Nanobody mutations against a cellobiose porter IIA component

The target was component IIA of a PTS family cellobiose porter from the Terrabacteria group, possibly just one domain of it. The site was a mostly helical surface together with the target's N-terminus.

Target sequence: MEGIESVAFQIIASVGSARSYYIEAIQAAKQGQIKRAKEMVAEGEKEFIQGHHAHAGLIQKEAANESVHLNLILMHAEDQLMSAEGFKIVAEEFIDAYERFEKLESRLS

Starting nanobody (VHH): QLQLVESGGGLVQAGGSMRLSCAASRNDGISFVGWHRQAPGKQRELVAKIDDGGTDFVDSVKGRFTISRDNTKNTVYLQMNSLKVEDTAVYYCLAYLLEGSQAYWGQGTQVTVSS

Computed backbone of the complex, before any changes:
Amino acid sequence: MEGIESVAFQIIASVGSARSYYIEAIQAAKQGQIKRAKEMVAEGEKEFIQGHHAHAGLIQKEAANESVHLNLILMHAEDQLMSAEGFKIVAEEFIDAYERFEKLESRLS
Amino acid sequence: QLQLVESGGGLVQAGGSMRLSCAASRNDGISFVGWHRQAPGKQRELVAKIDDGGTDFVDSVKGRFTISRDNTKNTVYLQMNSLKVEDTAVYYCLAYLLEGSQAYWGQGTQVTVSS
């Protein structure tokens, strides 16, 4: 396995895990598990940072070389970074929304 | 959604062999399974992967490690031969689901190779 291909799979793994945490955090918040949902976002952030660090290393190598290494697995790694950033924001907003719904529901008898 | 459980780790002398198992709660939708490892003070790194197209390995383990799959048990195996002290790490199983672009890690299993 080539070094760039190995790094692309490592990005996909870490960022895919982050994305999973964010999506599942929304589901936990929907079930009323607000504390657990916030913890899952924090775990997703840890995974995202690892993928982002690996990606930054590739950008530095490309900036030092004039060649561009394009393949489907590297492009997938790139689109997953963008997706995971977006899902973090979406997860935080839904957690806030479901927390507010719980407070409203607790005032109804 | 998808749970992975690694097993088979432990203490082994250099030159020895060890087989790790990664049992998945289901196998539908999994695009590939990868074994990663994290040595003390280092980042988690890919070791090997398996998908429907076959297997691949990083250069440091080629010829020493093999990876196989038993779909009837939803389990992927990593056979590690000719182990070196440098292989000491926590080994993690990862399942990647292309639809939804989600990945799930196991909890990890410690492999310690003594000289």

Numbering runs sequentially along each chain and follows no antibody scheme. At the start, the binder's CDR2 sat by target M1 and F9, its CDR3 lay along the helix from target I12 to E24 and reached target H76 and Q80, and its framework residues R44 and W105 met target E47. All structures and effects on binding here were predicted computationally, and none was measured. Each trial mutated the best binder so far, called the template, and was compared with it.

Trial 1, K49E in CDR2, scored far below the starting design. The lysine had rested against target M1 and F9, and the glutamate variant could not be placed with confidence. Reversing the charge may have been costly in a region that already held binder D56 and target E5, but without a reliable pose that is only a guess.

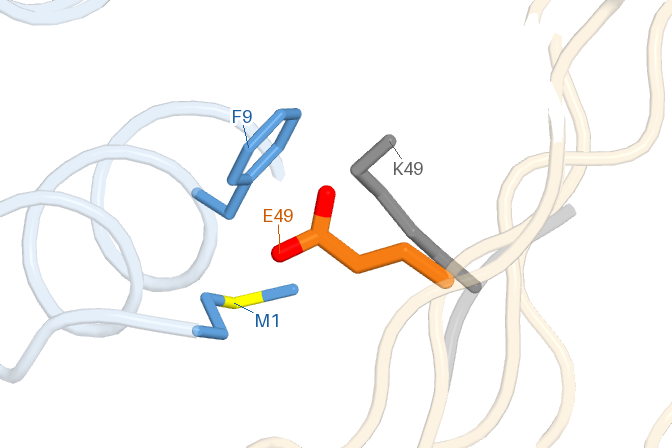
K49E laid onto the earlier design's pose, with the old side chain in gray, the new one in orange and target M1 and F9 in blue. Here and below, any dashes link polar atoms that lie close in one sampled model; the description keeps to bonds found in a majority of the models.

Trial 2 made S101N in CDR3, and predicted affinity increased. The serine had hydrogen bonded to target Q80, whereas the asparagine packed against it. Trading a hydrogen bond for packing is no obvious gain, so the contacts leave the reason unclear. This variant became the template.

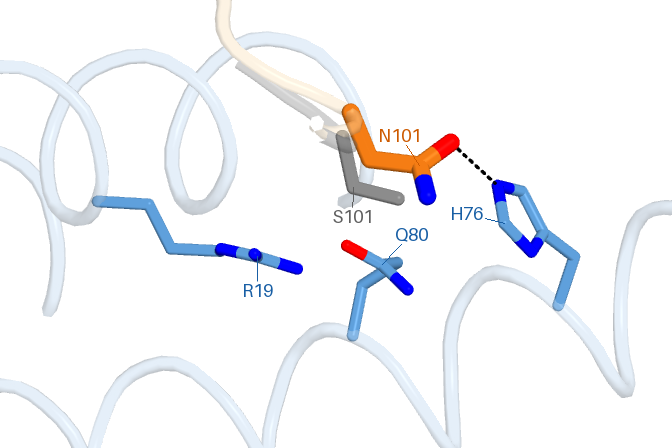
S101N with target R19, H76 and Q80.

In trial 3, F57M in CDR2 was predicted to be helpful and was carried forward. Both residues made the same backbone-to-backbone hydrogen bond with target M1, which needs no particular side chain. Elsewhere, binder Y96 lost its hydrogen bond to target H76. Neither observation explains the improvement.

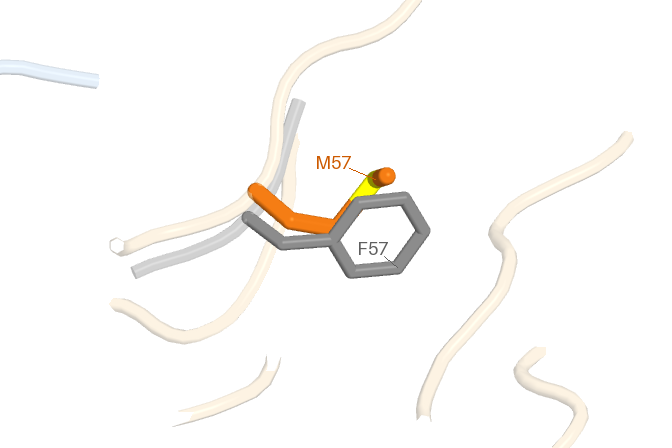
F57M, with no target residue close enough to be drawn.

Trial 4 combined G100L and N101G in CDR3 and scored far above the template. By then, binder G100 only grazed target R19, while N101 bonded to R19 through its backbone and lay against target Q80. Afterwards, the backbones of both L100 and G101 hydrogen bonded to that arginine. Binder Y96 also regained its bond to target H76, and both Y96 and L98 packed against the histidine. Glycine allows backbone angles that other residues resist, so moving it one place along may have let the loop settle better. Neither mutation can take the credit alone, and both entered the template.

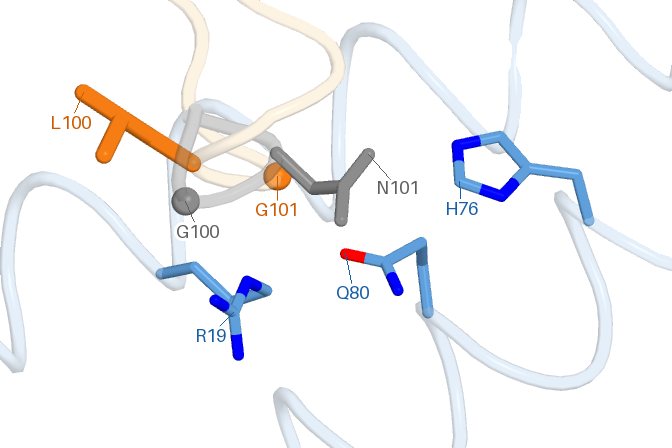
G100L and N101G with target R19, H76 and Q80.

For trial 5, Q102R in CDR3, the predicted effect was negative. The arginine kept the glutamine's packing against target S20 and I23 and added a salt bridge to target E24, but binder Y104 stopped packing against that glutamate. An exposed salt bridge often gains little over contact with water, and this one may not have paid for disturbing the tyrosine. Q102 stayed.

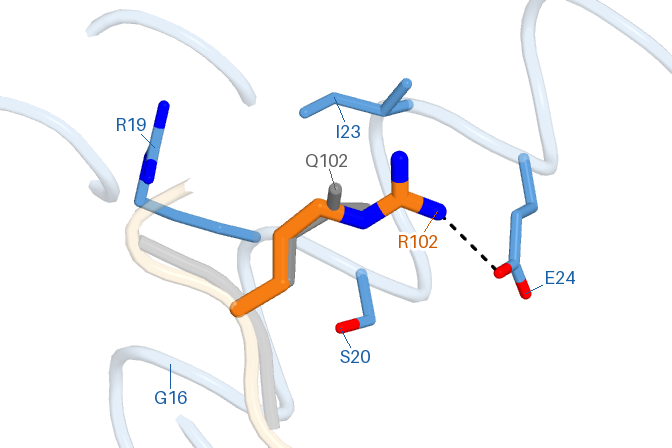
Q102R with target G16, R19, S20, I23 and E24.

Trial 6 paired K49I in CDR2 with L100N in CDR3, and predicted affinity decreased sharply. The isoleucine still touched target M1 and F9, and the asparagine kept the backbone bond to target R19. The only contact lost was the packing of binder Y104 against target E24. That hardly explains so large a drop, and the blame could not be divided between the two rejected mutations.

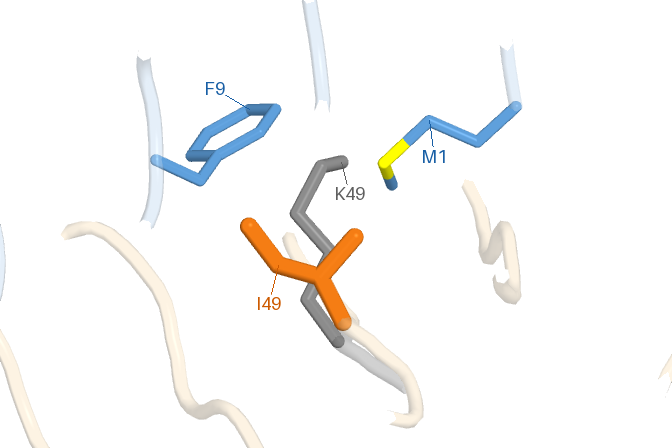
K49I with target M1 and F9.

Trial 7, Q102A with Y104F in CDR3, was predicted to be very harmful. The short alanine gave up the glutamine's packing against target S20 and I23, only brushing target G16 and S20. Phenylalanine, lacking the tyrosine hydroxyl, lost the hydrogen bond to target E24 and most of the packing there and at S20. A new bond from binder Y96 to target Q80 apparently could not compensate, and the template was unchanged.

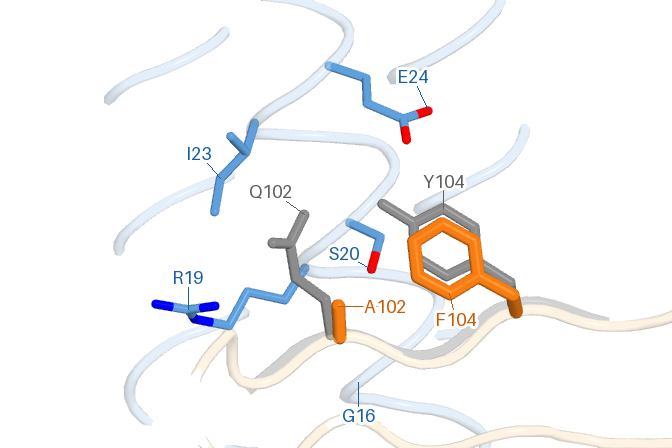
Q102A and Y104F with target G16, R19, S20, I23 and E24.

In trial 8, D56E in CDR2 and G101A in CDR3 together scored far below the template. The longer acid still touched target M1 but lost the hydrogen bond to its backbone, and it remained near the like charge of target E5. The alanine kept the backbone bond to target R19 and added packing there, while binder Y96 no longer packed against target H76. Either loss could have contributed, and neither mutation was kept.

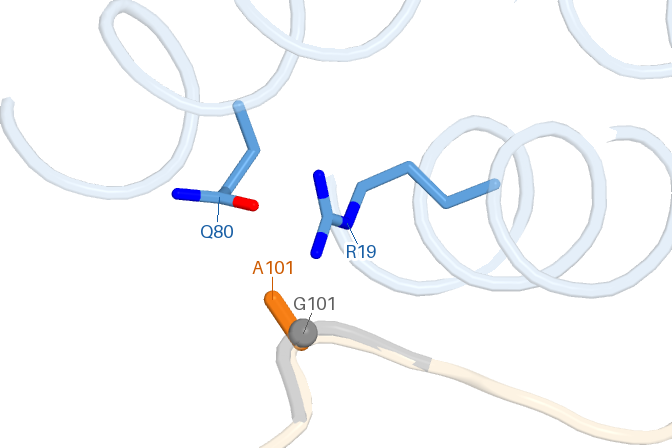
G101A with target R19 and Q80.

Trial 9 introduced L100S and G101D in CDR3, with a strongly negative predicted effect. The serine retained the backbone bond to target R19. The aspartate gave up the glycine's bond to that arginine, instead hydrogen bonding to target H76 and Q80 and lying against the latter. Binder Y96 and L98 lost their packing against H76, as did F32 against target I12. The new polar contacts seem to have been a poor exchange, and the pair was dropped.

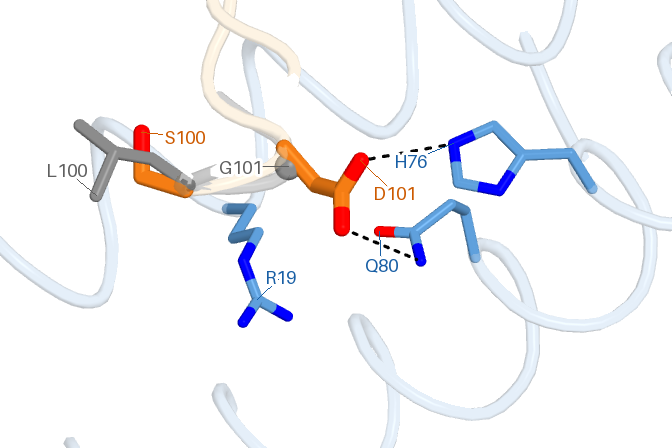
L100S and G101D with target R19, H76 and Q80.

Trial 10 tested G101A alone, and it scored below the template. The alanine preserved the backbone bond to target R19 and added packing against target R19 and Q80, while binder F32 lost contact with target I12. That a single methyl group was unfavorable despite the added contact suggests that the loop benefited from glycine's conformational freedom. G101 was retained.

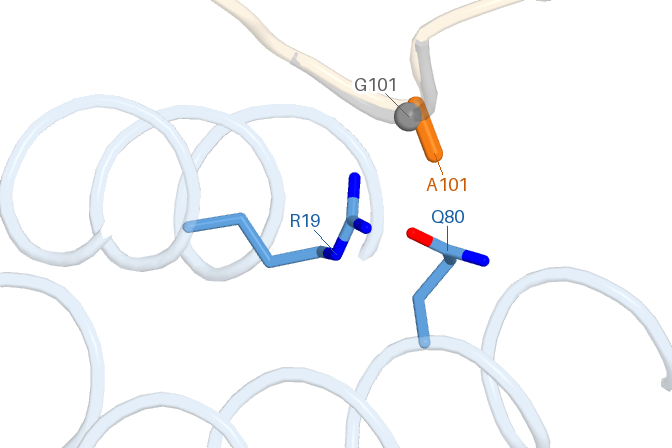
G101A beside target R19 and Q80.

With Q102N in trial 11, predicted affinity decreased greatly. One methylene shorter, the asparagine still touched target S20 and gained a hydrogen bond to target R19, but it no longer reached target I23. Binder Y104 also lost both its hydrogen bond and its packing with target E24. Glutamine, which stayed, probably had the length to cover I23 while leaving the nearby tyrosine in place.

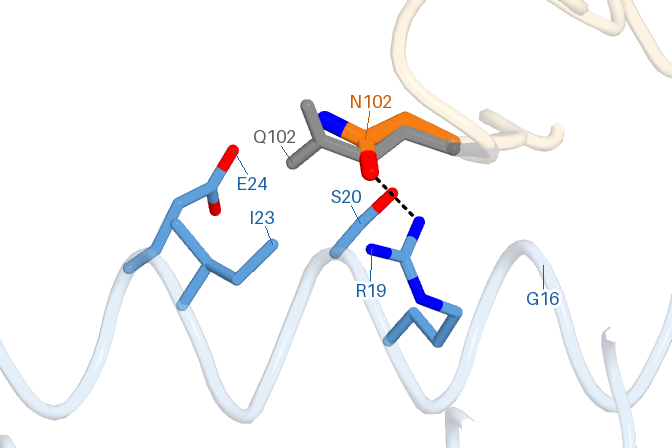
Q102N with target G16, R19, S20, I23 and E24.

Trial 12, Y104K in CDR3, was expected to hurt binding badly. The tyrosine had lain against target S20 and E24 and hydrogen bonded to the glutamate, whereas the lysine offered only a salt bridge to it. A flexible charged chain was apparently no substitute for a rigid ring that covers surface and positions a polar group, so the tyrosine remained.

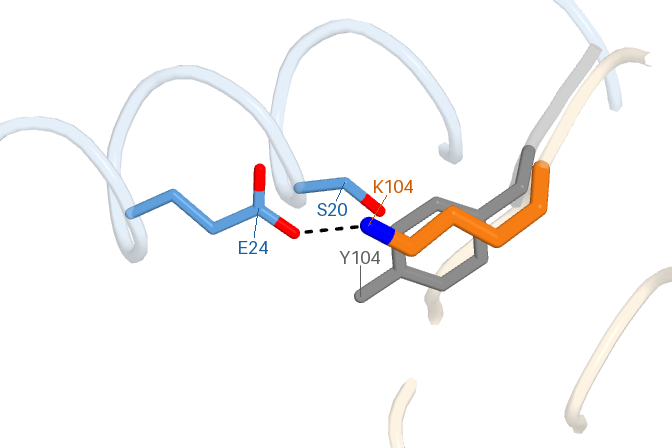
Y104K with target S20 and E24.

Trial 13 put Y104L at the same position and scored far below the template. No reliable pose emerged, so the leucine's contacts are unknown. It has neither the flat ring nor the hydroxyl of tyrosine, and plausibly could not reproduce the contacts with target S20 and E24. It was not adopted.

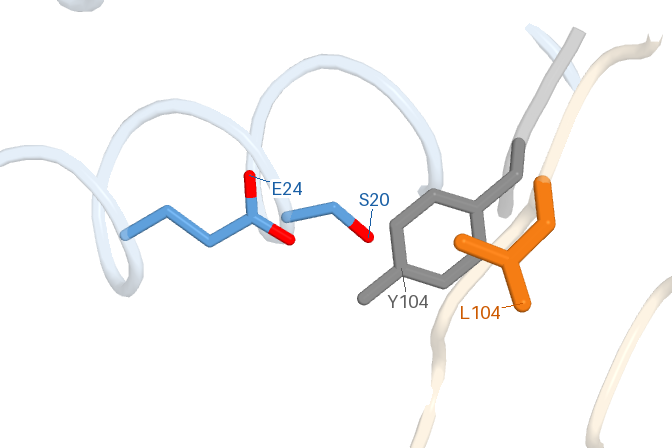
Y104L with target S20 and E24.

In trial 14, K49F in CDR2 was predicted to be harmful. The phenylalanine lay against target M1 and F9 just as the lysine had, so the contacts do not account for the result. An aromatic ring looks like a natural partner for those residues, but lysine also has a nonpolar stem, and its positive tip may have better suited a region with acidic side chains. K49 stayed.

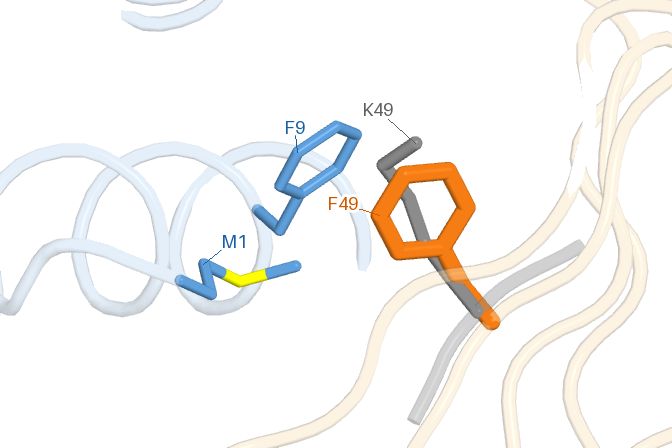
K49F with target M1 and F9.

Trial 15 made L94F at the base of CDR3, and the predicted effect was negative. The leucine had packed against target A13, which the larger phenylalanine hardly touched. Binder W105 gained a hydrogen bond to target S17, but F32 came away from target I12. The rigid ring may have fitted less well against the helix and shifted its neighbors, and the template kept leucine.

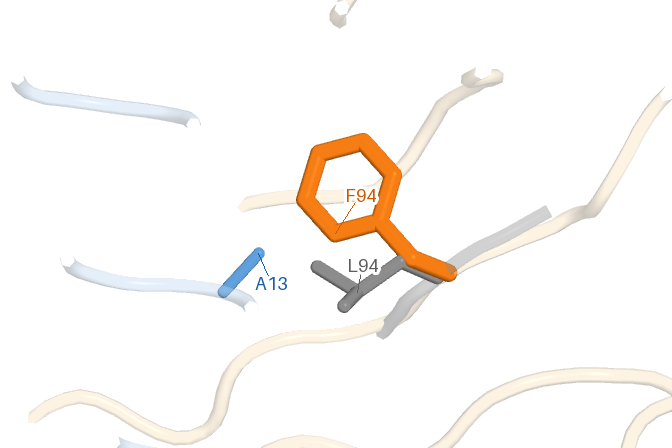
L94F with target A13.

Trial 16, G101E in CDR3, scored below the template. The glutamate kept the backbone bond to target R19, added a salt bridge to it, hydrogen bonded to target Q80 and packed against both of them and target H76. Those contacts would suggest a gain and do not explain the outcome. Loop strain or the cost of partly burying a charge may have outweighed them, and the mutation was set aside.

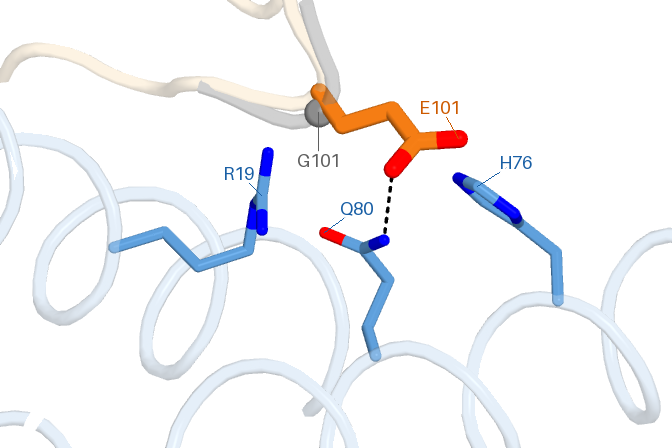
G101E with target R19, H76 and Q80.

In trial 17, V58L in CDR2 decreased predicted affinity. The valine had only skimmed target M1 and S6, and the leucine skimmed M1 alone. The larger change was at binder framework residue L46, which lost its packing against target S6 and Q10 and its backbone hydrogen bond to Q10. The extra bulk may therefore have acted indirectly, by changing how the framework sat. Valine was kept.

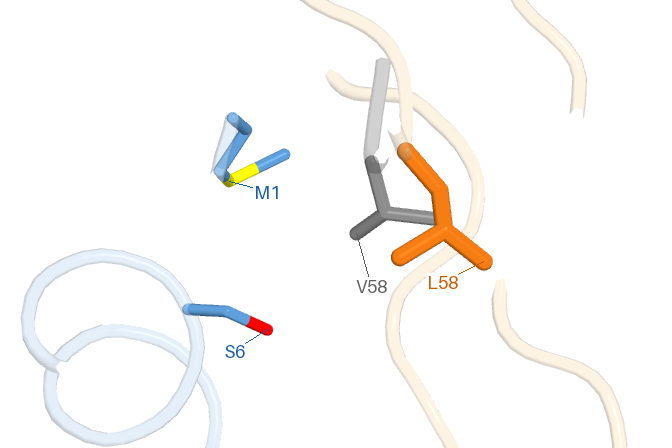
V58L with target M1 and S6.

Trial 18 joined F32M in CDR1 with L100E in CDR3 and was expected to hurt binding severely. The phenylalanine had covered target F9 and I12, while the methionine reached only F9. The glutamate maintained the backbone bond to target R19 but formed no salt bridge with it. Binder L46 again lost its contacts with target S6 and Q10. Reduced packing is a plausible cause, though neither mutation was tested alone, and both were discarded.

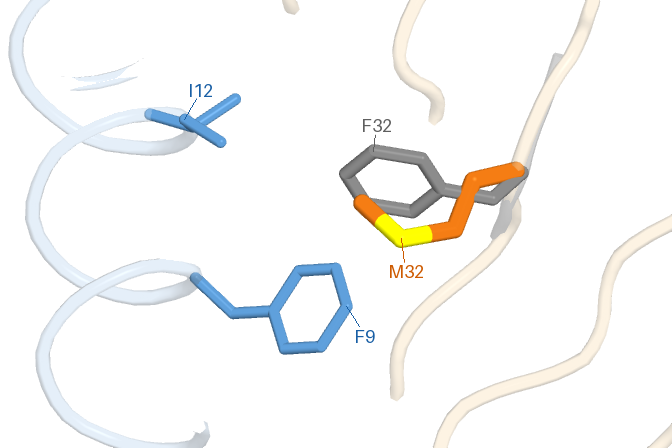
F32M with target F9 and I12.

For trial 19, A103V in CDR3, the predicted effect was strongly negative. The valine kept the alanine's packing against target G16 and S17 and its backbone bond to target S20, but lost the backbone-to-backbone bond with G16. Binder R44 and L46 lost their hydrogen bonds to target Q50 and Q10 respectively, and Q102 came off target S20, although W105 gained a bond to target S17. A glycine in a helix allows very close approach, and the branched valine probably wedged the chains apart.

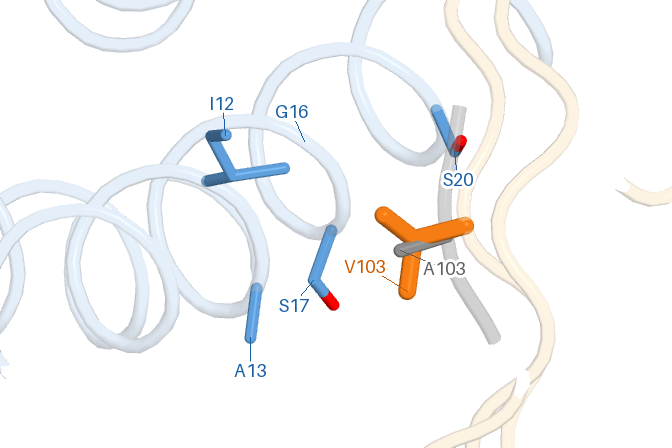
A103V with target I12, A13, G16, S17 and S20.

The best design overall was the template from trial 4, which differed from the start by F57M, G100L and S101G. It scored far above the starting nanobody, and its interface was predicted with confidence.

Final sequence: QLQLVESGGGLVQAGGSMRLSCAASRNDGISFVGWHRQAPGKQRELVAKIDDGGTDMVDSVKGRFTISRDNTKNTVYLQMNSLKVEDTAVYYCLAYLLELGQAYWGQGTQVTVSS

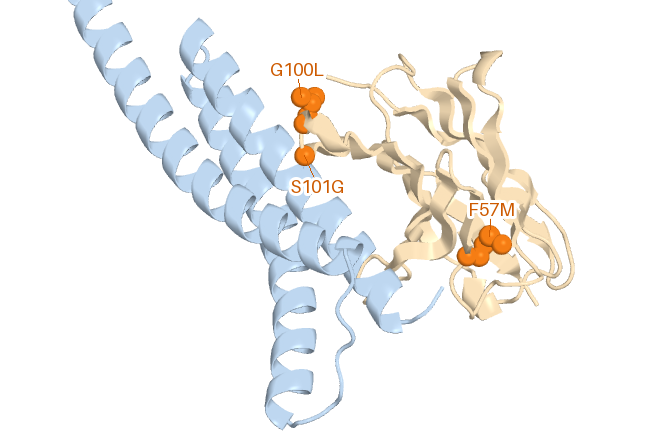
The whole final complex, with the target in pale blue, the binder in pale orange and the side chains that differ from the start as orange spheres.

Against this target, the predictions favored a CDR3 lying close enough to hydrogen bond through its backbone to target G16, R19 and S20. That went with leucine at binder position 100 followed by glycine at 101, and a small alanine at 103, although the leucine's own contribution was never isolated. They also favored glutamine at 102 to reach target I23, tyrosine at 104 to combine packing with a hydrogen bond to target E24, and leucine at 94 against target A13. Binder Y96 and L98 covered target H76, while framework R44, L46 and W105 extended the interface, but none of these was varied.

Around the target's N-terminus and F9, the preferred binder had lysine at 49, methionine at 57 and valine at 58. It also kept an aromatic F32 and a short acidic D56, whose replacements were tested only in pairs. The predictions argued against an acid at 49, extra bulk at 58, 94 or 103, shortening Q102, and replacing G101 or Y104. They also gave no support to adding salt bridges at the expense of fit, since every variant that gained one to target R19 or E24 scored below its template.